Q: The target is a lipocalin/cytosolic fatty-acid binding domain-containing protein from Protostomia.

Target sequence: MAAAFAGTWKLVESEKFDEYMKGCGVGLVTRTAANQLKPSQVISVDGDKITIKTLSTFKNTEVSFTLGQEFEETTADGRKMKTTYKMDGDKLVADLKPTKDGDTPSTYVREITPAGMTMTLTVKDVVCLRKYVKE

Starting minibinder: QLDDELREIFAEFQEAIDVVKELKDKGNDELIIIVVIAFVKFFEKRLKDGDDPRAKKIRKLLKELKQSAKNKGNPVDSIIKYLKKLVKYLKNN

In silico complex, binder last:
């Protein structure tokens, strides 16, 4: 159920995030700043409508969408994507399609675990794992 | 080649100015210092020693930028000044 993702989540562990950002084309200085951050995600769920705010001391983003309905977003590093979120069993899966030639598609998978929330980010052959705890 | 290295350095310095300003607006001075030190160390390793006057000047400016970032207090305005100095030099040379 998407309602399980509702709450405020704080990043506590990150693996291969630099490699993921590099695969997305993010520059050195932006990656260096982003690698030092432990952002929070504030997720609100109202039926099939979800809002995800990512908050940090560098960049903030906010997306609001309806499950199954494609929407446009601009990533924190400035890429314009057409994104669709769906539930796949208990997992919240985002498929990000680029709007510009040369930009690369990516996937987010969020999953609730006993320890918190795990977010898996995939681009090309890079799999990045970021773990959050509920605040 | 040195010209290719300098072109890459110019692009990274432009990005560094933008990132430092954004972090300043968020009040994250500690992260500014971390980013600047990492940036300097990266380019010190890539910029080979030699007699080229441009390389010598850039190495000197990187050293000054590193010292500015390591000073006590809040060196953010000084960091921005040195980053702009580097960009201006690279654009004109």
């Amino acid at each position: 159920m998407a309602a399980a993702f509702a709450g405020t989540w704080k990043l506590v562990e990150s693996e291969k995030f630099d490699e993921y950002m590099k695969g997305c084309g993010v520059g050195l200085v932006t990656r260096t700043a982003a690698n030092q951050l432990k952002p929070s995600q504030v997720i609100s769920v109202d039926g099939d409508k979800i809002t995800i705010k990512t908050l940090s001391t560098f960049k903030n983003t906010e997306v609001s969408f309806t499950l199954g309905q494609e929407f446009e977003e601009t990533t924190a590093d400035g890429r314009k994507m057409k994104t669709t979120y769906k539930m796949d069993g208990d997992k919240l899966v985002a498929d990000l399609k680029p709007t510009k030639d040369g930009d690369t598609p990516s996937t987010y998978v969020r999953e609730i675990t006993p320890a918190g929330m795990t977010m898996t980010l995939t681009v090309k052959d890079v799999v990045c794992l970021r773990k959050y705890v509920k605040e | 080649q040195l010209d290719d290295e300098l072109r890459e350095i110019f692009a990274e310095f432009q990005e560094a100015i933008d990132v430092v300003k954004e972090l300043k607006d968020k009040g994250n001075d500690e992260l500014i210092i971390i980013v600047v030190i990492a940036f300097v160390k990266f380019f010190e390793k890539r910029l080979k020693d030699g007699d080229d006057p441009r390389a010598k000047k850039i190495r000197k400016l990187l050293k000054e930028l590193k010292q500015s970032a390591k000073n006590k207090g809040n060196p953010v305005d000084s960091i921005i000044k040195y980053l702009k100095k580097l960009v201006k030099y690279l654009k004109n040379n």

A: All structures and outcomes here are computed predictions, and none is an experimental measurement.

Q: What does A38I/F39W do to the starting binder?

A: It gives a better predicted binder, which becomes the running best. Both positions lie in the binder's second helix. Ala38 only grazed the target's Thr32, whereas isoleucine rests against it. Trp39 keeps phenylalanine's contact with target Val29, reaches Thr32 and hydrogen-bonds to the Val29 backbone. The larger side chains probably cover this target helix more fully, though their contributions cannot be separated.

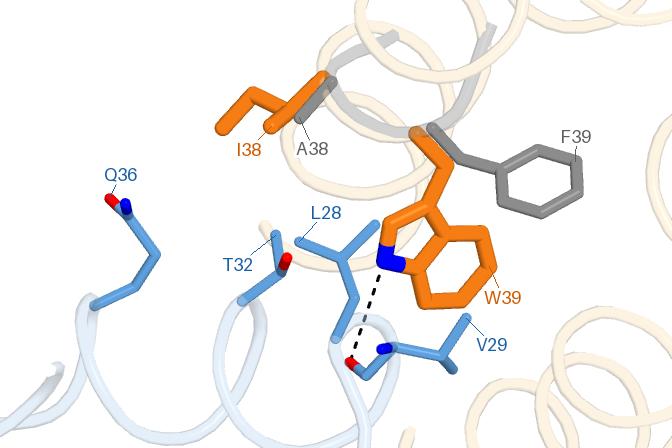
A38I/F39W beside target Leu28, Val29, Thr32 and Gln36, with old side chains gray, new ones orange and target residues blue. The close-ups each come from a single predicted structure, whose polar contacts are dashed; the text follows the consensus of the predictions, so the two can differ.

Q: With those mutations carried forward, how does V19R/E22V fare?

A: It scores far below the running best, with no reliable binding arrangement predicted. In the binder's first helix, Val19 lay against target Val29 and Phe58, while Glu22 touched Phe58 and formed a salt bridge with Lys59. Arginine brings charge to a greasy patch and valine cannot form the bridge, so either could contribute.

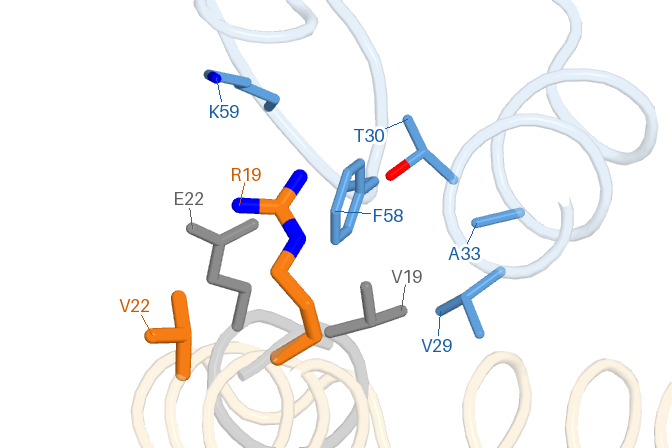
V19R/E22V near target Val29, Phe58 and Lys59.

Q: What about E15L/F42W?

A: This is a poorer predicted binder. Glu15, in the binder's first helix, hydrogen-bonded to target Thr30, but leucine only skims Thr30 and Val29. In the second helix, Trp42 meets target Leu28 as phenylalanine did, while neighboring Phe43 loses its contact there. The bigger ring may be disturbing its neighbor.

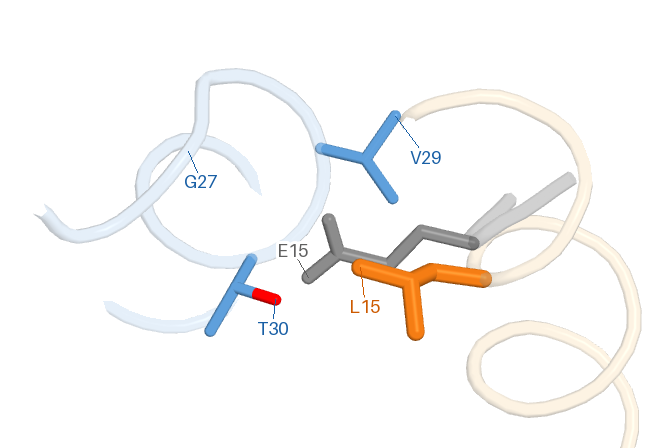
E15L near target Gly27, Val29 and Thr30.

Q: How does A16G/F42L compare?

A: It scores about level with the running best and is not kept. Gly16 retains little of alanine's contact with target Val29, and binder Val19 also loses touch with that residue. Leu42 still meets target Leu28, which suggests that this spot can do without an aromatic ring.

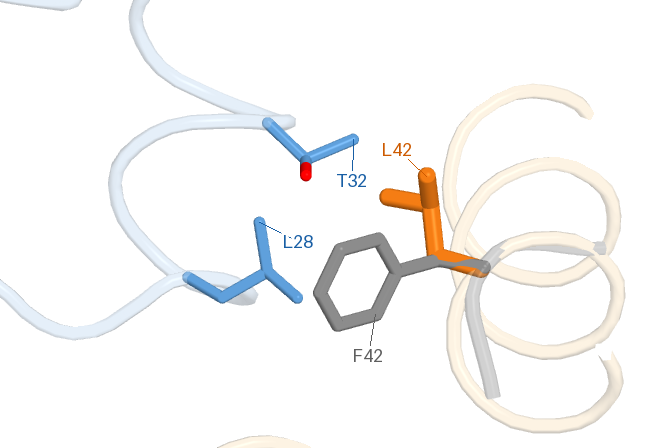
F42L beside target Leu28 and Thr32.

Q: What happens with V19N/E22Y?

A: The design falls far below the running best and has no dependable predicted placement. Asparagine puts a polar amide where valine met the target's Val29 and Phe58, and tyrosine removes the charge that paired with Lys59. Both are plausible costs.

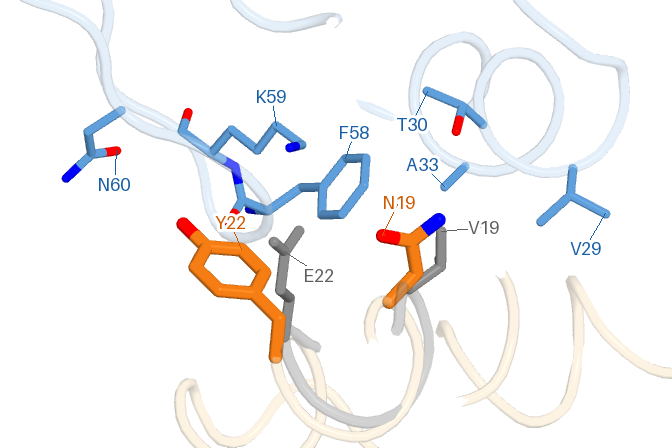
V19N/E22Y laid onto the earlier design's pose, near target Val29, Phe58 and Lys59.

Q: And L23N/F42L?

A: That makes a much poorer predicted binder. Asn23, in the first helix, still touches target Phe58, and Leu42 still touches Leu28, but binder Glu22 loses both Phe58 and its salt bridge. Since F42L was tolerated alongside A16G, suspicion falls on L23N, whose amide is probably a poorer partner for the ring than leucine.

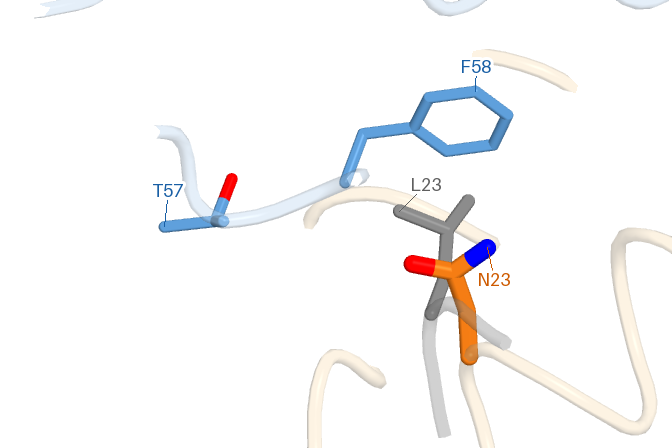
L23N beside target Thr57 and Phe58.

Q: Where does A16F/I34H land?

A: It scores below the running best. Phe16 keeps alanine's contact with target Val29, and His34, in the second helix, adds a hydrogen bond to isoleucine's contact with Gln36. However, binder Glu12 and Lys26 lose bonds to the target backbone, and Trp39 leaves Thr32. These losses may outweigh the new contacts.

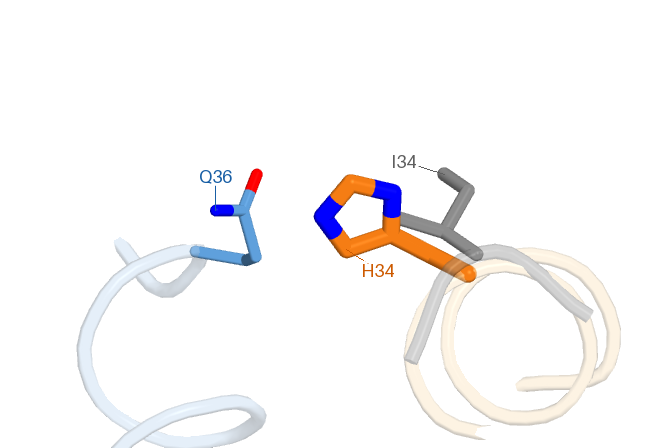
I34H beside target Gln36.

Q: What comes of V19A/N28G?

A: It is a far poorer predicted binder, and its position on the target is uncertain. Alanine offers less surface to target Val29 and Phe58 than valine did. Glycine, in the loop between the binder's first two helices, removes the side chain that lay against target Thr57, where Asn28 also made a hydrogen bond.

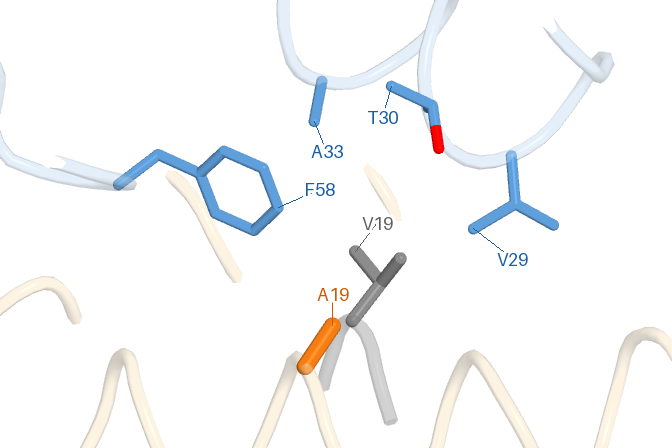
V19A near target Val29, Ala33 and Phe58.

Q: How does E15T/K26I do?

A: It roughly ties with the running best, which stays. Thr15 trades the hydrogen bond to target Thr30 for contact with Val29. Lys26, late in the first helix, touched target Thr57 and bonded to Asn60 and the Ser56 backbone, whereas isoleucine leans on Phe58. New nonpolar contact may offset the lost bonds.

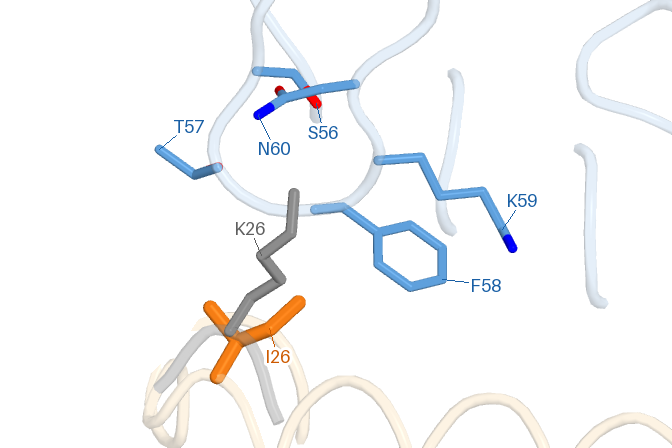
K26I beside the target stretch from Ser56 to Asn60.

Q: What is the result of L23E/L31V?

A: The design scores far below the running best, without a credible predicted complex. Glutamate introduces charge where leucine met target Phe58. In the second helix, valine shortens the side chain that reached target Gln36. The first change echoes L23N, but neither mutation is isolated here.

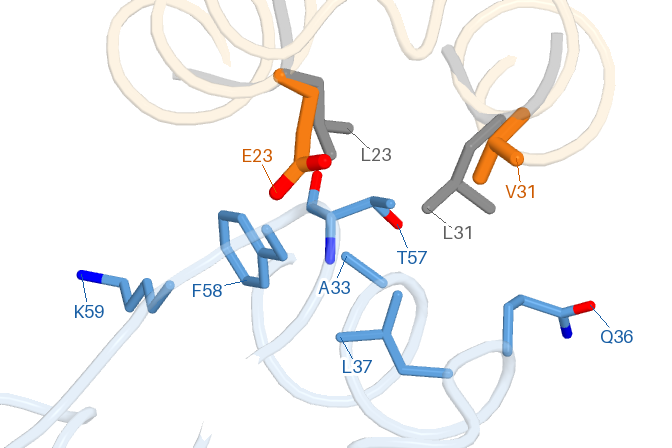
L23E/L31V laid onto the earlier design's pose, near target Gln36, Leu37 and Phe58.

Q: What about V19Y/P53A?

A: Here is a much poorer predicted binder, with no trustworthy docking. Pro53, in the third helix, had no stable contact with the target. Tyrosine's bulk and hydroxyl, placed by target Val29 and Phe58, are the likelier cause, although P53A could affect the binder's fold.

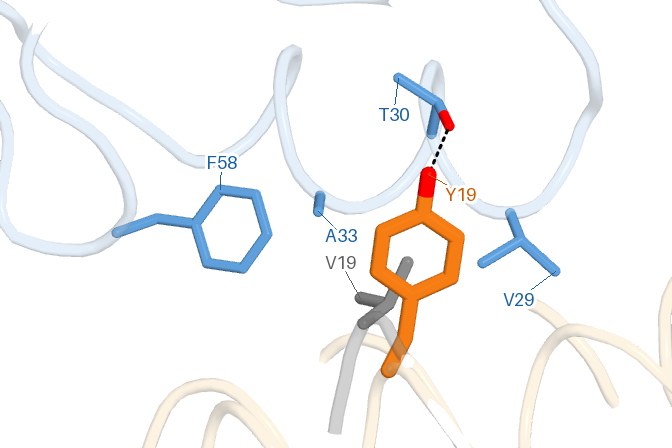
V19Y near target Val29, Ala33 and Phe58.

Q: How does V19F/F42Q turn out?

A: It scores below the running best. Phe19 keeps valine's contacts with target Val29 and Phe58 and adds Ala33, but Gln42 hardly reaches Leu28, which phenylalanine lay against. The binder also loses its salt bridge and the backbone bonds made by Glu12 and Lys26. Either crowding at 19 or a polar group at 42 might explain this.

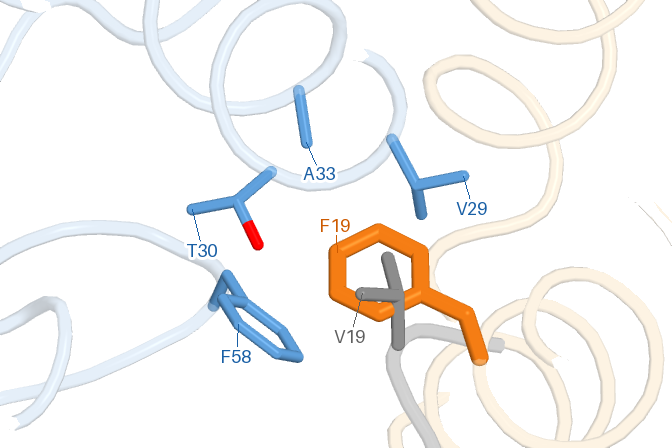
V19F near target Val29, Ala33 and Phe58.

Q: And N28V/W39Q?

A: The pair yields a far poorer predicted binder. Val28 touches target Thr57 but loses asparagine's hydrogen bond. Gln39 keeps contact with target Val29 while giving up tryptophan's backbone bond and its reach to Thr32. Binder Val19 also loses Phe58, so both sides of the interface appear to loosen.

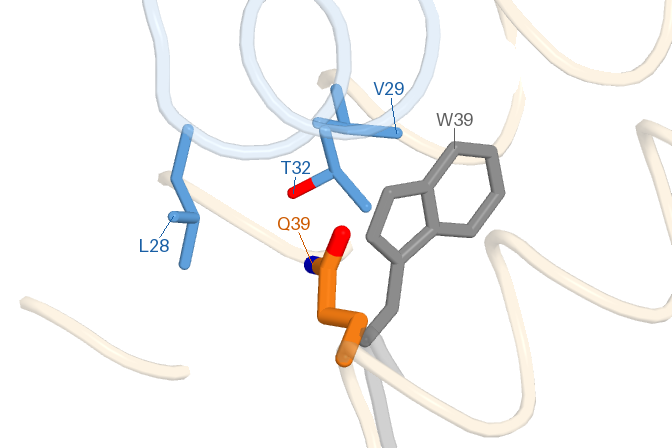
W39Q beside target Leu28, Val29 and Thr32.

Q: What does E22I/I34E do?

A: It scores about the same as the running best and is set aside. Ile22 lies against target Phe58 and Lys59 without a salt bridge, and Glu34 touches Gln36 as isoleucine did. The bridge therefore seems dispensable, which points toward position 19 in V19R/E22V and V19N/E22Y.

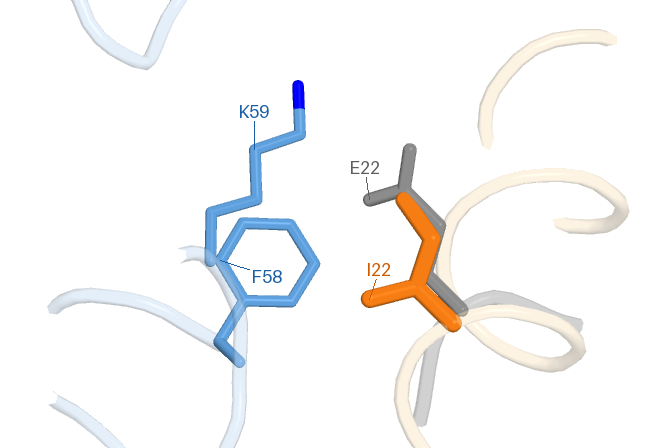
E22I beside target Phe58 and Lys59.

Q: How does E12F/K26L compare?

A: It is a poorer predicted binder. Glu12, in the first helix, touched target Gly27, Leu28 and Val29 and hydrogen-bonded to the backbone of the latter two. Phenylalanine keeps only nonpolar contact with Leu28 and Val29. Leu26 swaps lysine's bonds for contact with target Phe58, as Ile26 did without evident cost, so position 12 may matter more.

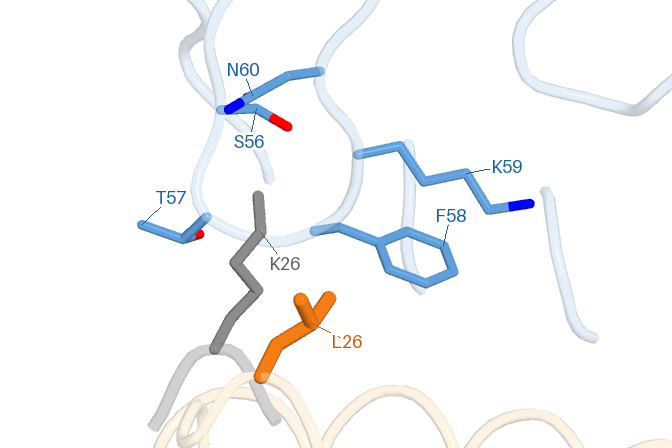
K26L beside the target stretch from Ser56 to Asn60.

Q: What happens with E12L/A16G?

A: This design scores below the running best. Leu12 touches target Leu28 and Val29 without glutamate's backbone bonds, Gly16 only brushes Val29, and binder Phe43 loses Leu28. A16G was tolerated alongside F42L, so a purely nonpolar residue at 12 is the likelier problem.

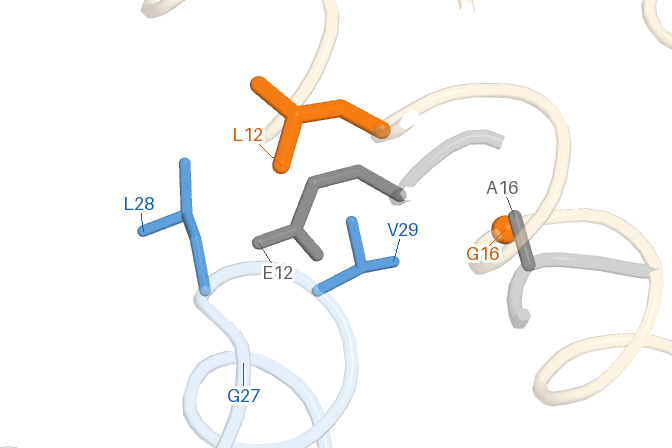
E12L/A16G near target Gly27, Leu28 and Val29.

Q: Where does E12H/V19L land?

A: It scores above the running best and takes its place. Leu19 touches target Val29 and Phe58 as valine did, perhaps filling the space more snugly without a ring's bulk. His12 meets Leu28 and Val29 but also lacks glutamate's backbone bonds, so their loss alone cannot explain the results with Phe12 and Leu12. Binder Lys26 and Asn28 gain bonds to the backbone of target Phe58 and Thr57, respectively, while the salt bridge disappears. Neither mutation can take sole credit.

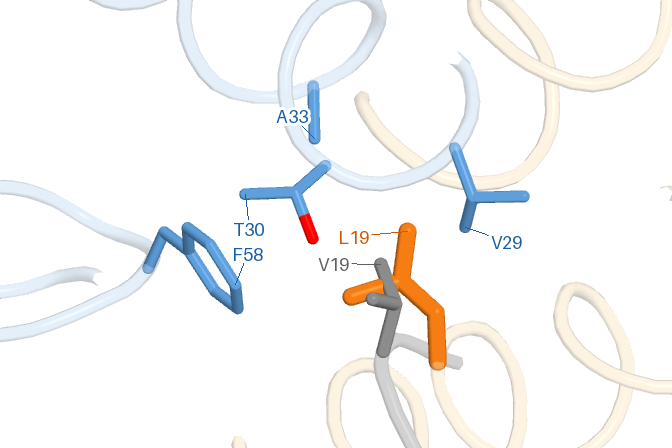
V19L near target Val29, Ala33 and Phe58.

Q: Building on that design, how does E5I/N28E fare?

A: It is neither a better nor a poorer predicted binder, so the running best stands. Position 5, in the first helix, makes no lasting target contact with either residue. Glu28 loses asparagine's hydrogen bonds and only grazes target Thr57, and binder Leu31 loses Ala33. The contacts do not explain why this costs so little.

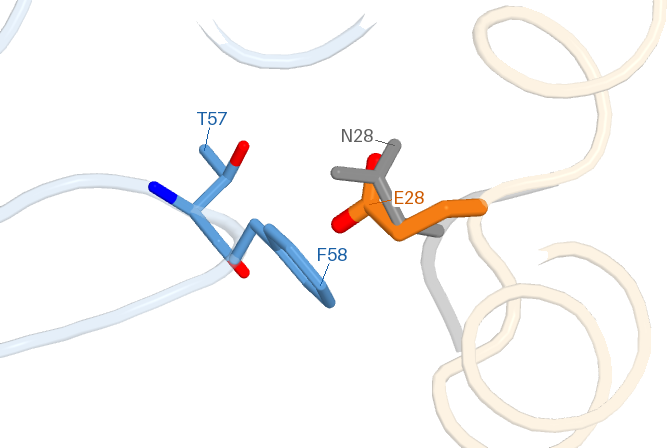
N28E beside target Thr57 and Phe58.

Q: Which design is best overall?

A: The one carrying E12H/V19L/A38I/F39W. It is a far better predicted binder than the start, with a confidently modelled interface.

Final sequence: QLDDELREIFAHFQEAIDLVKELKDKGNDELIIIVVIIWVKFFEKRLKDGDDPRAKKIRKLLKELKQSAKNKGNPVDSIIKYLKKLVKYLKNN

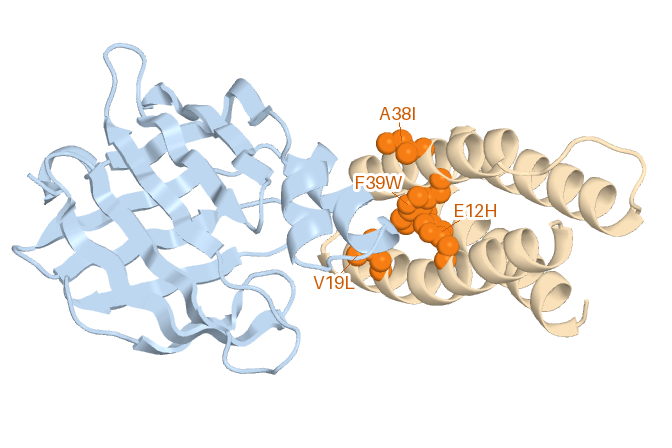
The final complex, with the target pale blue, the binder pale orange and side chains that differ from the start as orange spheres.

Q: What does this target want from a binder?

A: The predictions favor nonpolar cover for the target's Leu28, Val29, Thr32 and loop residue Phe58. On the binder's first helix, that means a medium aliphatic side chain at 19, with leucine in the best design, and leucine at 23. On the second, they favor Ile38 and Trp39 together at Thr32, with tryptophan also covering Val29, and phenylalanine or leucine at 42 against Leu28. Binder Leu31, Val35 and Phe43 complete this surface.

At the edges, histidine or glutamate at 12 appears in higher-scoring designs than phenylalanine or leucine. Binder positions 15, 22, 26 and 34 each accept some change. So does 28, where glutamate is tolerated although designs with glycine or valine score far lower. Neither the salt bridge to target Lys59 nor the bonds to Thr57 appear essential.

Because the mutations come in pairs, the cautions are inferences. The predictions favor avoiding charged, polar, very small or aromatic residues at 19, polar or charged ones at 23, glutamine at 39 or 42, and possibly large rings such as Phe16 and Trp42.